# Reading a nanobody interface with a DUF5062 family protein

The starting design is a nanobody (VHH) that sits against a largely helical patch of its target, a DUF5062 family protein from Motilimonas.

Target sequence, possibly a single domain: MKKVKNEAQLLKKALEIGLKYAAQRGYGQLEKYVTQKDKVEVVYRLLVQDKQITPLPADKEDSQQLKHKLIIWISKMLPADHELLK

Starting nanobody: QVQLQESGGGLEQPGGSLRLSCATSGVSFKIFGDGWYRQAPGKQRELVATFGSGGNTHYADFVEGRFTISRDNAKNTVYLQMNGLRPEDTAVYYCHALLYDYGTGYLGFYWGQGTQVTVSS

Predicted complex (target, then binder):
């Protein structure tokens, strides 16, 4: 996998933006009560379902791989000069 | 096919109690959160209570401590214990779940058929 700077901060941003996206689709009330791990999976599954990212192979859907997919996704969505991408 | 099946509704007097149950069945799925909504005649469906996968609960303000949501993970069943029932609690109560169905690859909301709760003076 490609190494990305500020991965923890990027993941936090990915969840922030991903959960706002999910709330607009009607998932917001229930997602407030899921664990941090489950938030990653909900956002991942929604982004795949909406064709915003390509799915991982089923045998590669471990927690770390899911997080990395979201980090890559948010890195492409942020402005190129964003401080988290520097 | 994932299905939600409700039970426990009925007729009660003010101050009475009812316990609603909702069992989720299917082959391969993961529940991220479930709970209860209600809809009275002529009104919009409104949230009553939720139970998150981590055990966190949330209640609408109108519940005022009278209802308790709980979950049996082994049975994939969520419960709503309703005490201190009032005429304004009269509604169809729906269970609701956010889940991923591994067989279809679909993340989405599932609803039960609804169970009538009637509180009459």
């Amino acid at each position: 996998m490609k190494k990305v700077k500020n991965e923890a901060q990027l993941l936090k941003k990915a969840l922030e933006i991903g959960l706002k996206y999910a709330a607009q689709r009607g998932y917001g009330q229930l997602e407030k009560y899921v664990t941090q791990k489950d938030k990653v999976e909900v956002v991942y599954r929604l982004l795949v379902q909406d064709k915003q990212i390509t799915p991982l192979p089923a045998d590669k859907e471990d927690s770390q791989q899911l997080k990395h997919k979201l980090i890559i996704w948010i890195s492409k969505m942020l402005p190129a000069d964003h401080e988290l991408l520097k | 096919q994932v299905q939600l099946q409700e039970s426990g509704g009925g007729l009660e007097q003010p101050g009475g109690s009812l316990r609603l149950s909702c069992a989720t069945s299917g082959v391969s799925f993961k529940i991220f959160g479930d709970g209860w909504y209600r809809q009275a005649p002529g009104k919009q469906r409104e949230l009553v209570a939720t139970f998150g996968s981590g055990g966190n609960t949330h209640y609408a303000d109108f519940v005022e401590g009278r209802f308790t949501i709980s979950r049996d993970n082994a049975k994939n069943t969520v419960y709503l214990q309703m005490n201190g029932l009032r005429p304004e609690d009269t509604a169809v109560y729906y269970c609701h779940a956010l889940l991923y169905d591994y067989g279809t690859g679909y993340l989405g909301f599932y609803w039960g058929q609804g169970t009538q709760v009637t509180v009459s003076s």

Every structure and outcome here is a computer model's forecast, with nothing measured in a lab. Numbering runs sequentially along each chain, without an antibody scheme.

In the binder's CDR1 loop, K30 forms salt bridges with target D38 and E41, while F32 rests against both and V42. In CDR2, T50 meets target Y33 and S53 hydrogen-bonds to target D38. In CDR3, L98, Y100, Y106, L107 and F109 together cover target Y27, L30, R45, L46 and Q49. Each mutant is built on and compared with the baseline, the best design so far.

## The surface from target Y27 to Y33

Does the G33L, H58N mutant lose affinity for the target?

Prediction: No, affinity is about preserved, and the baseline stays. Neither original residue has a lasting contact. Binder L33 now lies against target L30 and V34, and N58 hydrogen-bonds to target Y33, yet these additions bring no clear benefit.

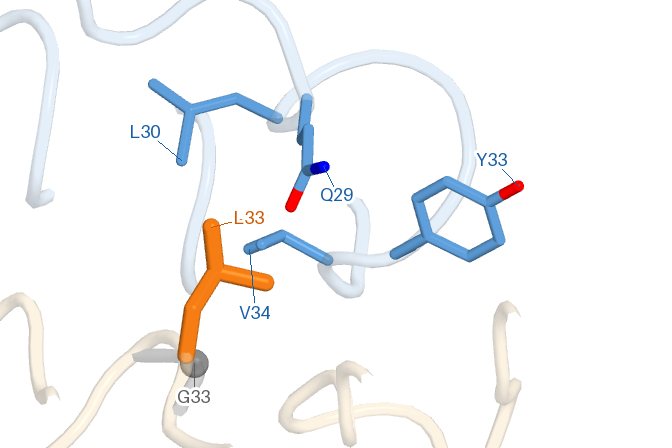
G33L, with the old residue in gray, the new side chain in orange and target Q29, L30, Y33 and V34 in blue. In every panel, a dashed line is a polar contact in that particular model; the text counts only contacts that most of the models share.

Would the T57K, F109D mutant bind less well than the baseline?

Prediction: Yes, less well, so it is dropped. Binder position 57 holds no contact with either residue, and 109 keeps touching target Y27. A charged aspartate is plausibly a poorer partner for that ring than phenylalanine, though T57K may contribute.

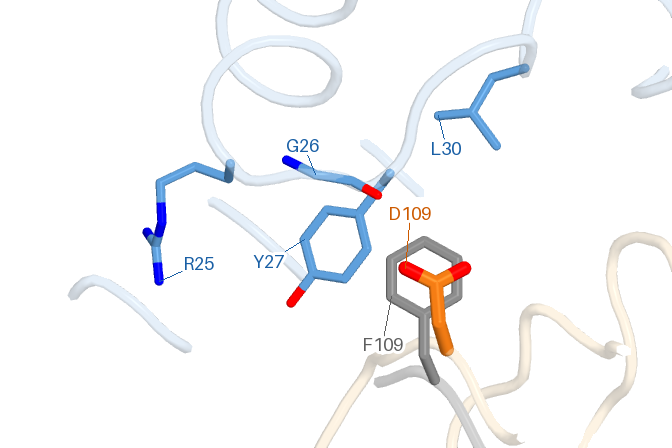
F109D beside target R25, G26, Y27 and L30.

Should the H58Y, T104V mutant be considered a downgrade?

Prediction: Yes, a large one, and it is discarded. The model can no longer place the nanobody reliably. Neither binder H58 in CDR2 nor T104 in CDR3 consistently touches the target beforehand, so the contacts leave this unexplained.

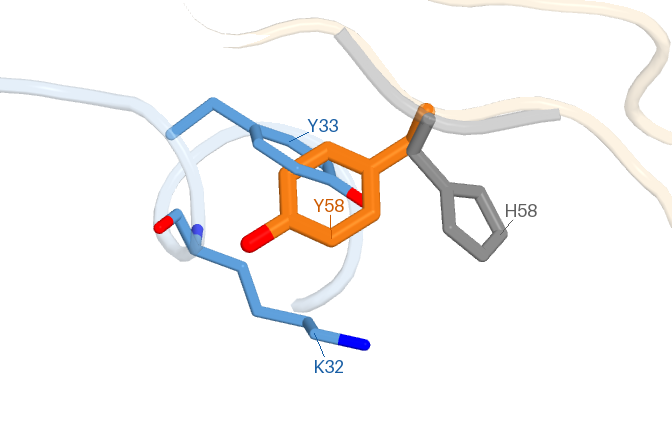
H58Y laid onto the baseline's pose, near target K32 and Y33.

Is the G105S, F109Y mutant a poorer binder than the baseline?

Prediction: No, it is a better binder and becomes the baseline. Binder Y109 keeps the contact with target Y27, reaches L30, and hydrogen-bonds to E31 and the backbone of G28 and Q29. Binder position 105 still only grazes target Q49. The tyrosine hydroxyl may explain the gain, but serine could also steady CDR3.

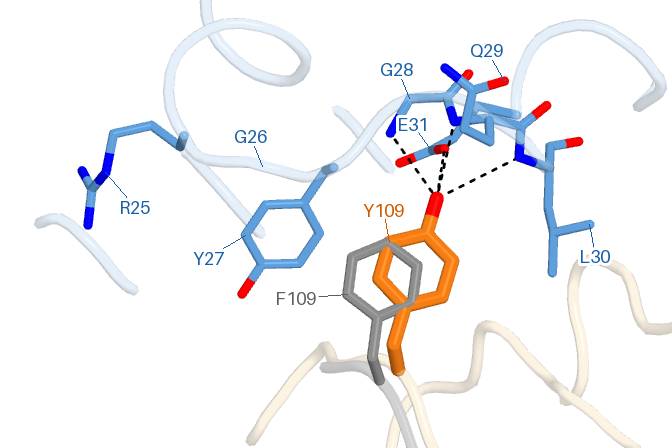
F109Y along the target stretch from R25 to E31.

In which direction do Y106R and Y109L together shift affinity?

Prediction: Upward; affinity likely rises, and both are carried forward. Binder R106 only brushes target Q49, where tyrosine sits snugly. Binder L109 keeps target Y27 but gives up L30 and the hydrogen bonds. These losses do not explain the gain, though they suggest those bonds are dispensable.

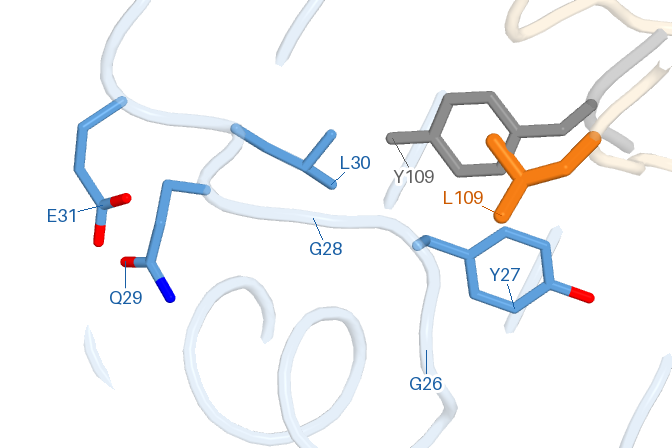
Y109L along the target stretch from G26 to E31.

Suppose F32H and L107T are swapped in. Is that an upgrade for binding?

Prediction: No, a severe downgrade, and neither is kept. No dependable binding arrangement emerges. In the baseline, binder F32 covers target D38, E41 and V42, while L107 nestles against target Y27, R45 and L46. More polar side chains probably fill these sites poorly, though their separate effects are unknown.

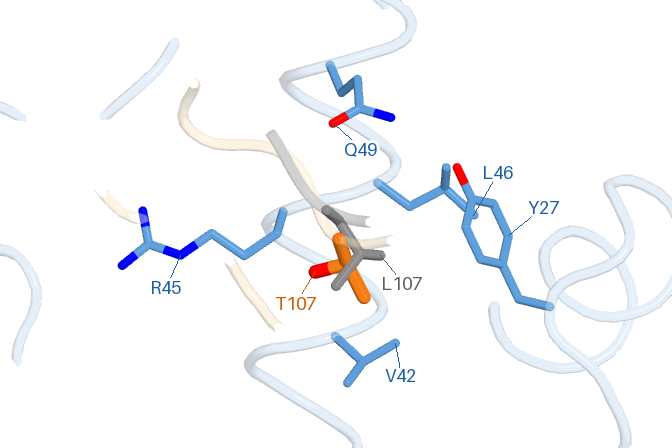
L107T laid onto the baseline's pose, among target Y27, V42, R45, L46 and Q49.

Does the G33Y mutant lose affinity?

Prediction: No, it gains affinity and becomes the baseline. Glycine at this CDR1 position hardly reaches target Y33. The new tyrosine lies against target L30 and Y33 and hydrogen-bonds to the backbone of target Y27. As the only substitution, it earns the credit, probably by filling a gap with its ring and anchoring its polar tip.

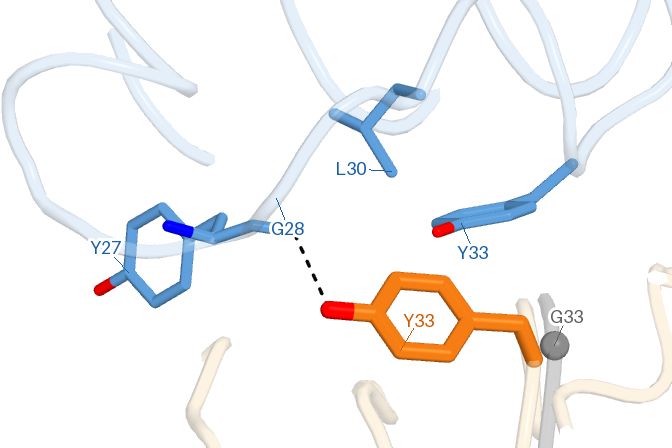
G33Y among target Y27, G28, L30 and Y33.

Would the S53P, L109E mutant bind less well?

Prediction: Yes, far less well, so the baseline stands. Binder S53 hydrogen-bonds to target D38 and the backbone of Y33 and T35. Proline, lacking both a hydroxyl and a backbone NH, loses these bonds. Binder E109 also scarcely meets target Y27, where leucine fits closely. Either loss could matter.

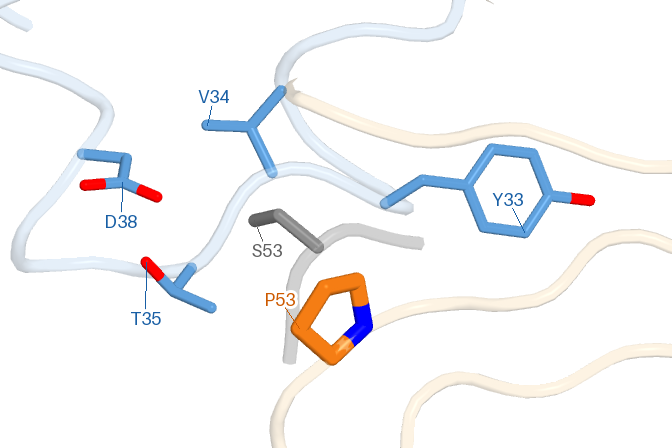
S53P beside target Y33, V34, T35 and D38.

Does L109F count as a downgrade from the baseline?

Prediction: No, essentially a lateral move, and leucine stays. Phenylalanine keeps target Y27 and adds G26, while binder Y33 loses its hydrogen bond and its contact with target L30. Either hydrophobic side chain seems adequate here.

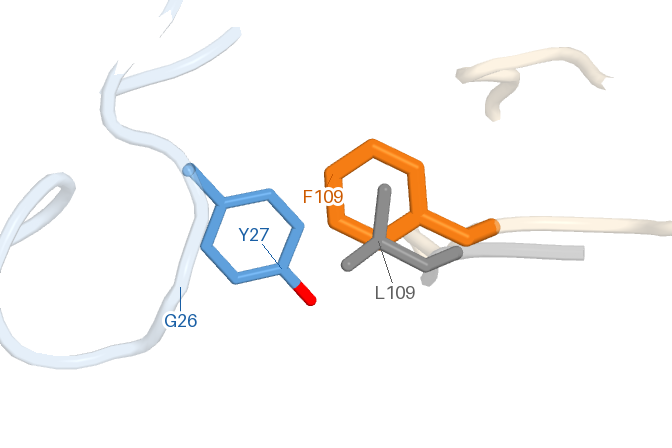
L109F next to target G26 and Y27.

## Around target V42 and K32

Is the F32D, L98V mutant a poorer binder?

Prediction: Yes, much poorer, and it is set aside. The model finds no convincing placement. Aspartate at binder position 32 would replace a ring with a negative charge beside target D38 and E41, probably causing repulsion. Shortening binder L98 may also loosen its contact with target Y27.

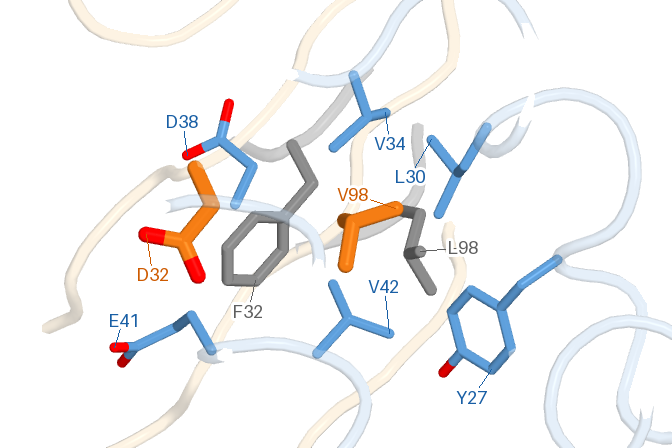
F32D and L98V with target Y27, L30, V34, D38, E41 and V42.

Which way do N56P and L98Y move affinity?

Prediction: Downward; affinity likely drops sharply, and neither is retained. Proline removes the hydrogen bond from binder N56, in CDR2, to the backbone of target K32. Binder Y98 meets target L30 and V42 instead of Y27. Binder Y33 and S53 also lose contacts, suggesting a wider disturbance of the fit.

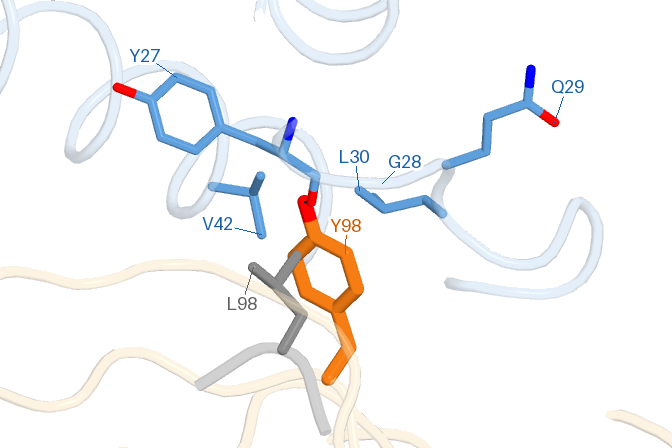
L98Y near target Y27, G28, Q29, L30 and V42.

Suppose the baseline takes H58Y and R106Y. Would binding improve?

Prediction: No, it is more of a wash, and the baseline is unchanged. Binder H58 by now leans on target Y33. Tyrosine keeps that contact, adds target K32 and hydrogen-bonds to its backbone. Either residue at binder position 106 rests against target Q49. The extra contacts bring no evident advantage.

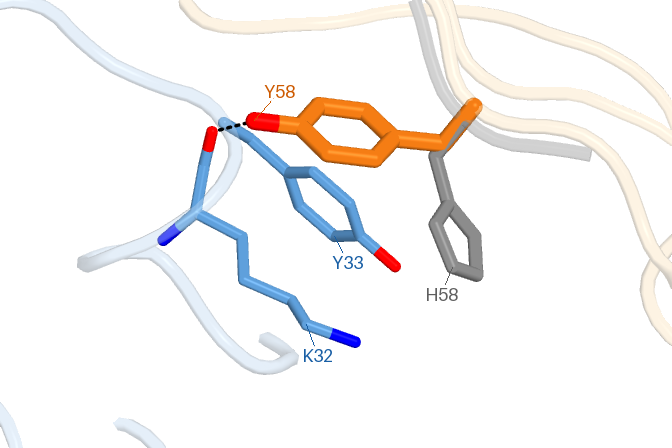
H58Y beside target K32 and Y33.

Does the H58Y, G103S mutant give up affinity?

Prediction: No, affinity is roughly preserved, and the baseline remains. Binder Y58 again bonds to the backbone of target K32, but N56 loses its own bond there, perhaps an even trade. Position 103 in CDR3 stays without a regular partner. Tolerance of Y58 makes T104V the likelier cause of the earlier drop, although the baseline differs.

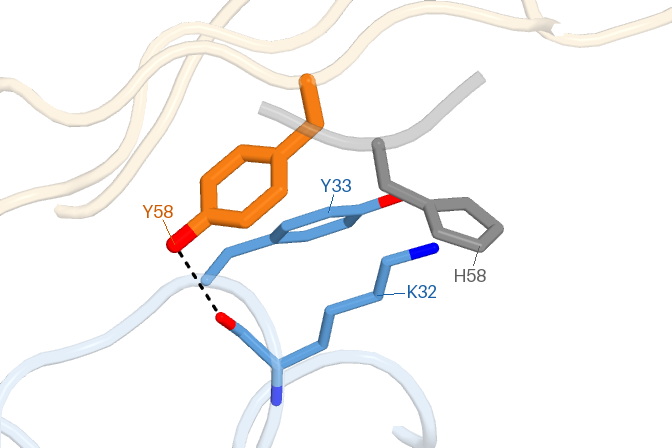
H58Y with target K32 and Y33.

## CDR1 and its neighbors

Would the binder substitution Y33L weaken binding?

Prediction: Yes, binding is weaker, so tyrosine stays. Leucine still touches target L30 but loses target Y33 and the hydrogen bond to the backbone of Y27. Hydrophobic bulk alone appears insufficient, and tyrosine's reach and hydroxyl probably both help.

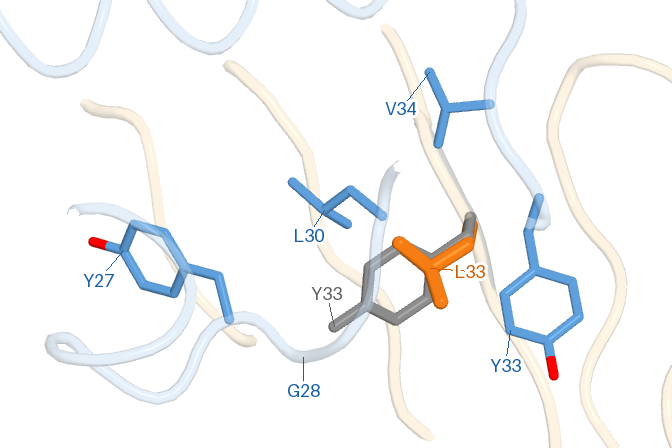
Binder Y33L among target Y27, G28, L30, Y33 and V34.

Should the Y33E, L109N mutant be regarded as a downgrade?

Prediction: Yes, a steep one, and it goes no further. Binder E33 keeps target Y33 but loses L30 and the bond to Y27. Binder N109 still meets target Y27 and adds a hydrogen bond to the backbone of G26. This apparently fails to offset the loss of nonpolar surface across the two positions.

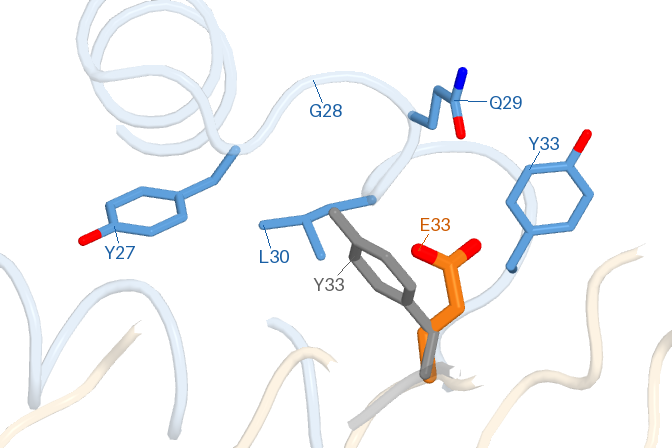
Binder Y33E near target Y27, G28, Q29, L30 and Y33.

Do K30Y and G54R make a poorer binder?

Prediction: Yes, a far poorer one, and both are rejected. Tyrosine at binder position 30 forfeits the salt bridges to target D38 and E41 and merely skims D38. In CDR2, R54 presses against target T35, which glycine hardly touches. Lost charge pairing is a likely cause, though arginine may also crowd the loop.

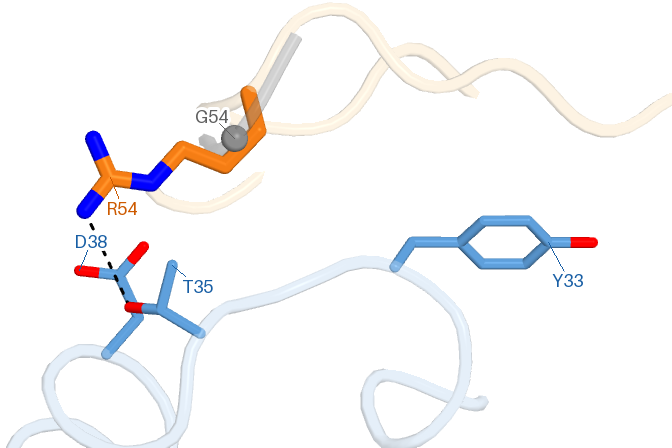
G54R beside target Y33, T35 and D38.

In which direction do F32L and Y100H push affinity?

Prediction: Downward; affinity likely falls a long way, and the baseline holds. Binder L32 keeps target D38 and V42 but loses E41, while H100 touches target R45 as tyrosine does. The smaller side chains may cover the helix less fully, but such modest contact changes only partly explain the drop.

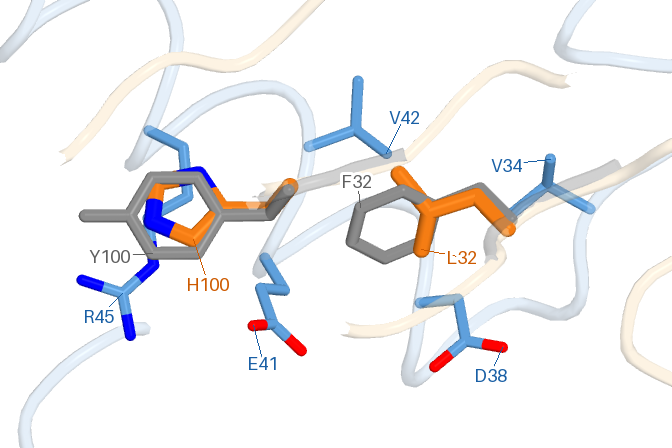
F32L and Y100H with target V34, D38, E41, V42 and R45.

Suppose Y33P and G108P enter the binder. Would that be an upgrade?

Prediction: No, a major downgrade, and neither is adopted. The modelled placement becomes uncertain. Proline cannot supply the ring and hydroxyl that binder Y33 offers target Y27, L30 and Y33. Binder G108 only grazes target Y27, but proline at either site could distort the backbone.

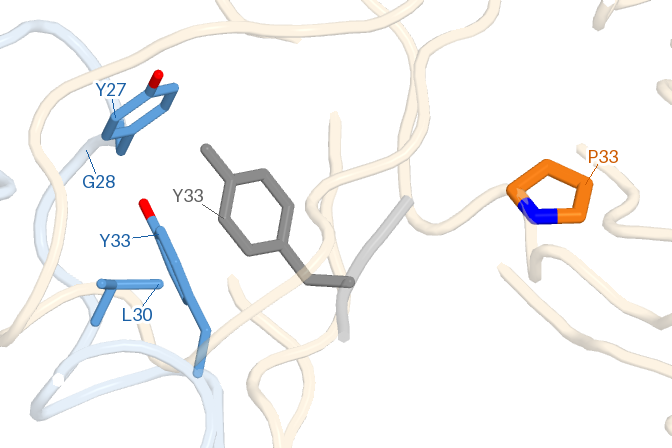
Binder Y33P laid onto the baseline's pose, near target Y27, G28, L30 and Y33.

## The whole interface

The best design carries G33Y, G105S, Y106R and F109L, the last reached by way of tyrosine. It is predicted to bind far better than the starting nanobody, with a confidently modelled interface.

Final nanobody: QVQLQESGGGLEQPGGSLRLSCATSGVSFKIFYDGWYRQAPGKQRELVATFGSGGNTHYADFVEGRFTISRDNAKNTVYLQMNGLRPEDTAVYYCHALLYDYGTSRLGLYWGQGTQVTVSS

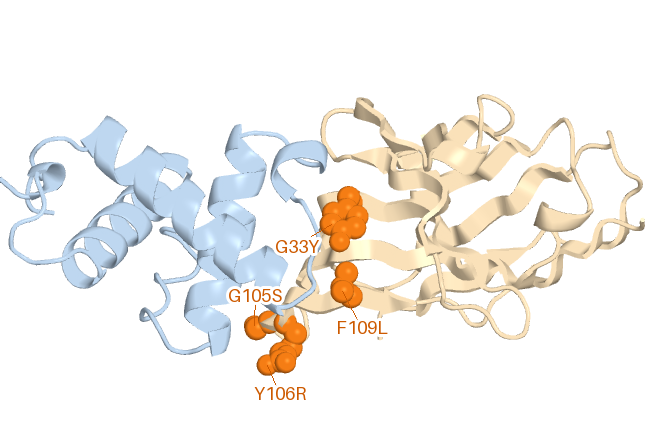
The final complex, with the target pale blue, the binder pale orange and the side chains that differ from the start as orange spheres.

The predictions favor a CDR1 with positively charged K30 facing target D38 and E41, aromatic F32 over the same helix, and tyrosine at 33 spanning target Y27, L30 and Y33. That tyrosine has the cleanest evidence, since single substitutions test it. In CDR2, they favor small polar S53 and N56, which hydrogen-bond to the target backbone. In CDR3, they favor leucines at 98 and 107 against target Y27 and L46, tyrosine at 100 against target R45, and leucine or phenylalanine at 109. Binder positions 58 and 106 appear more permissive.

The predictions disfavor acidic residues at binder positions 32, 33 and 109, smaller replacements for the rings at 32 and 33, loss of the charge at 30, and prolines at the interface. Most of these cautions come from paired substitutions, so each position's share remains an inference.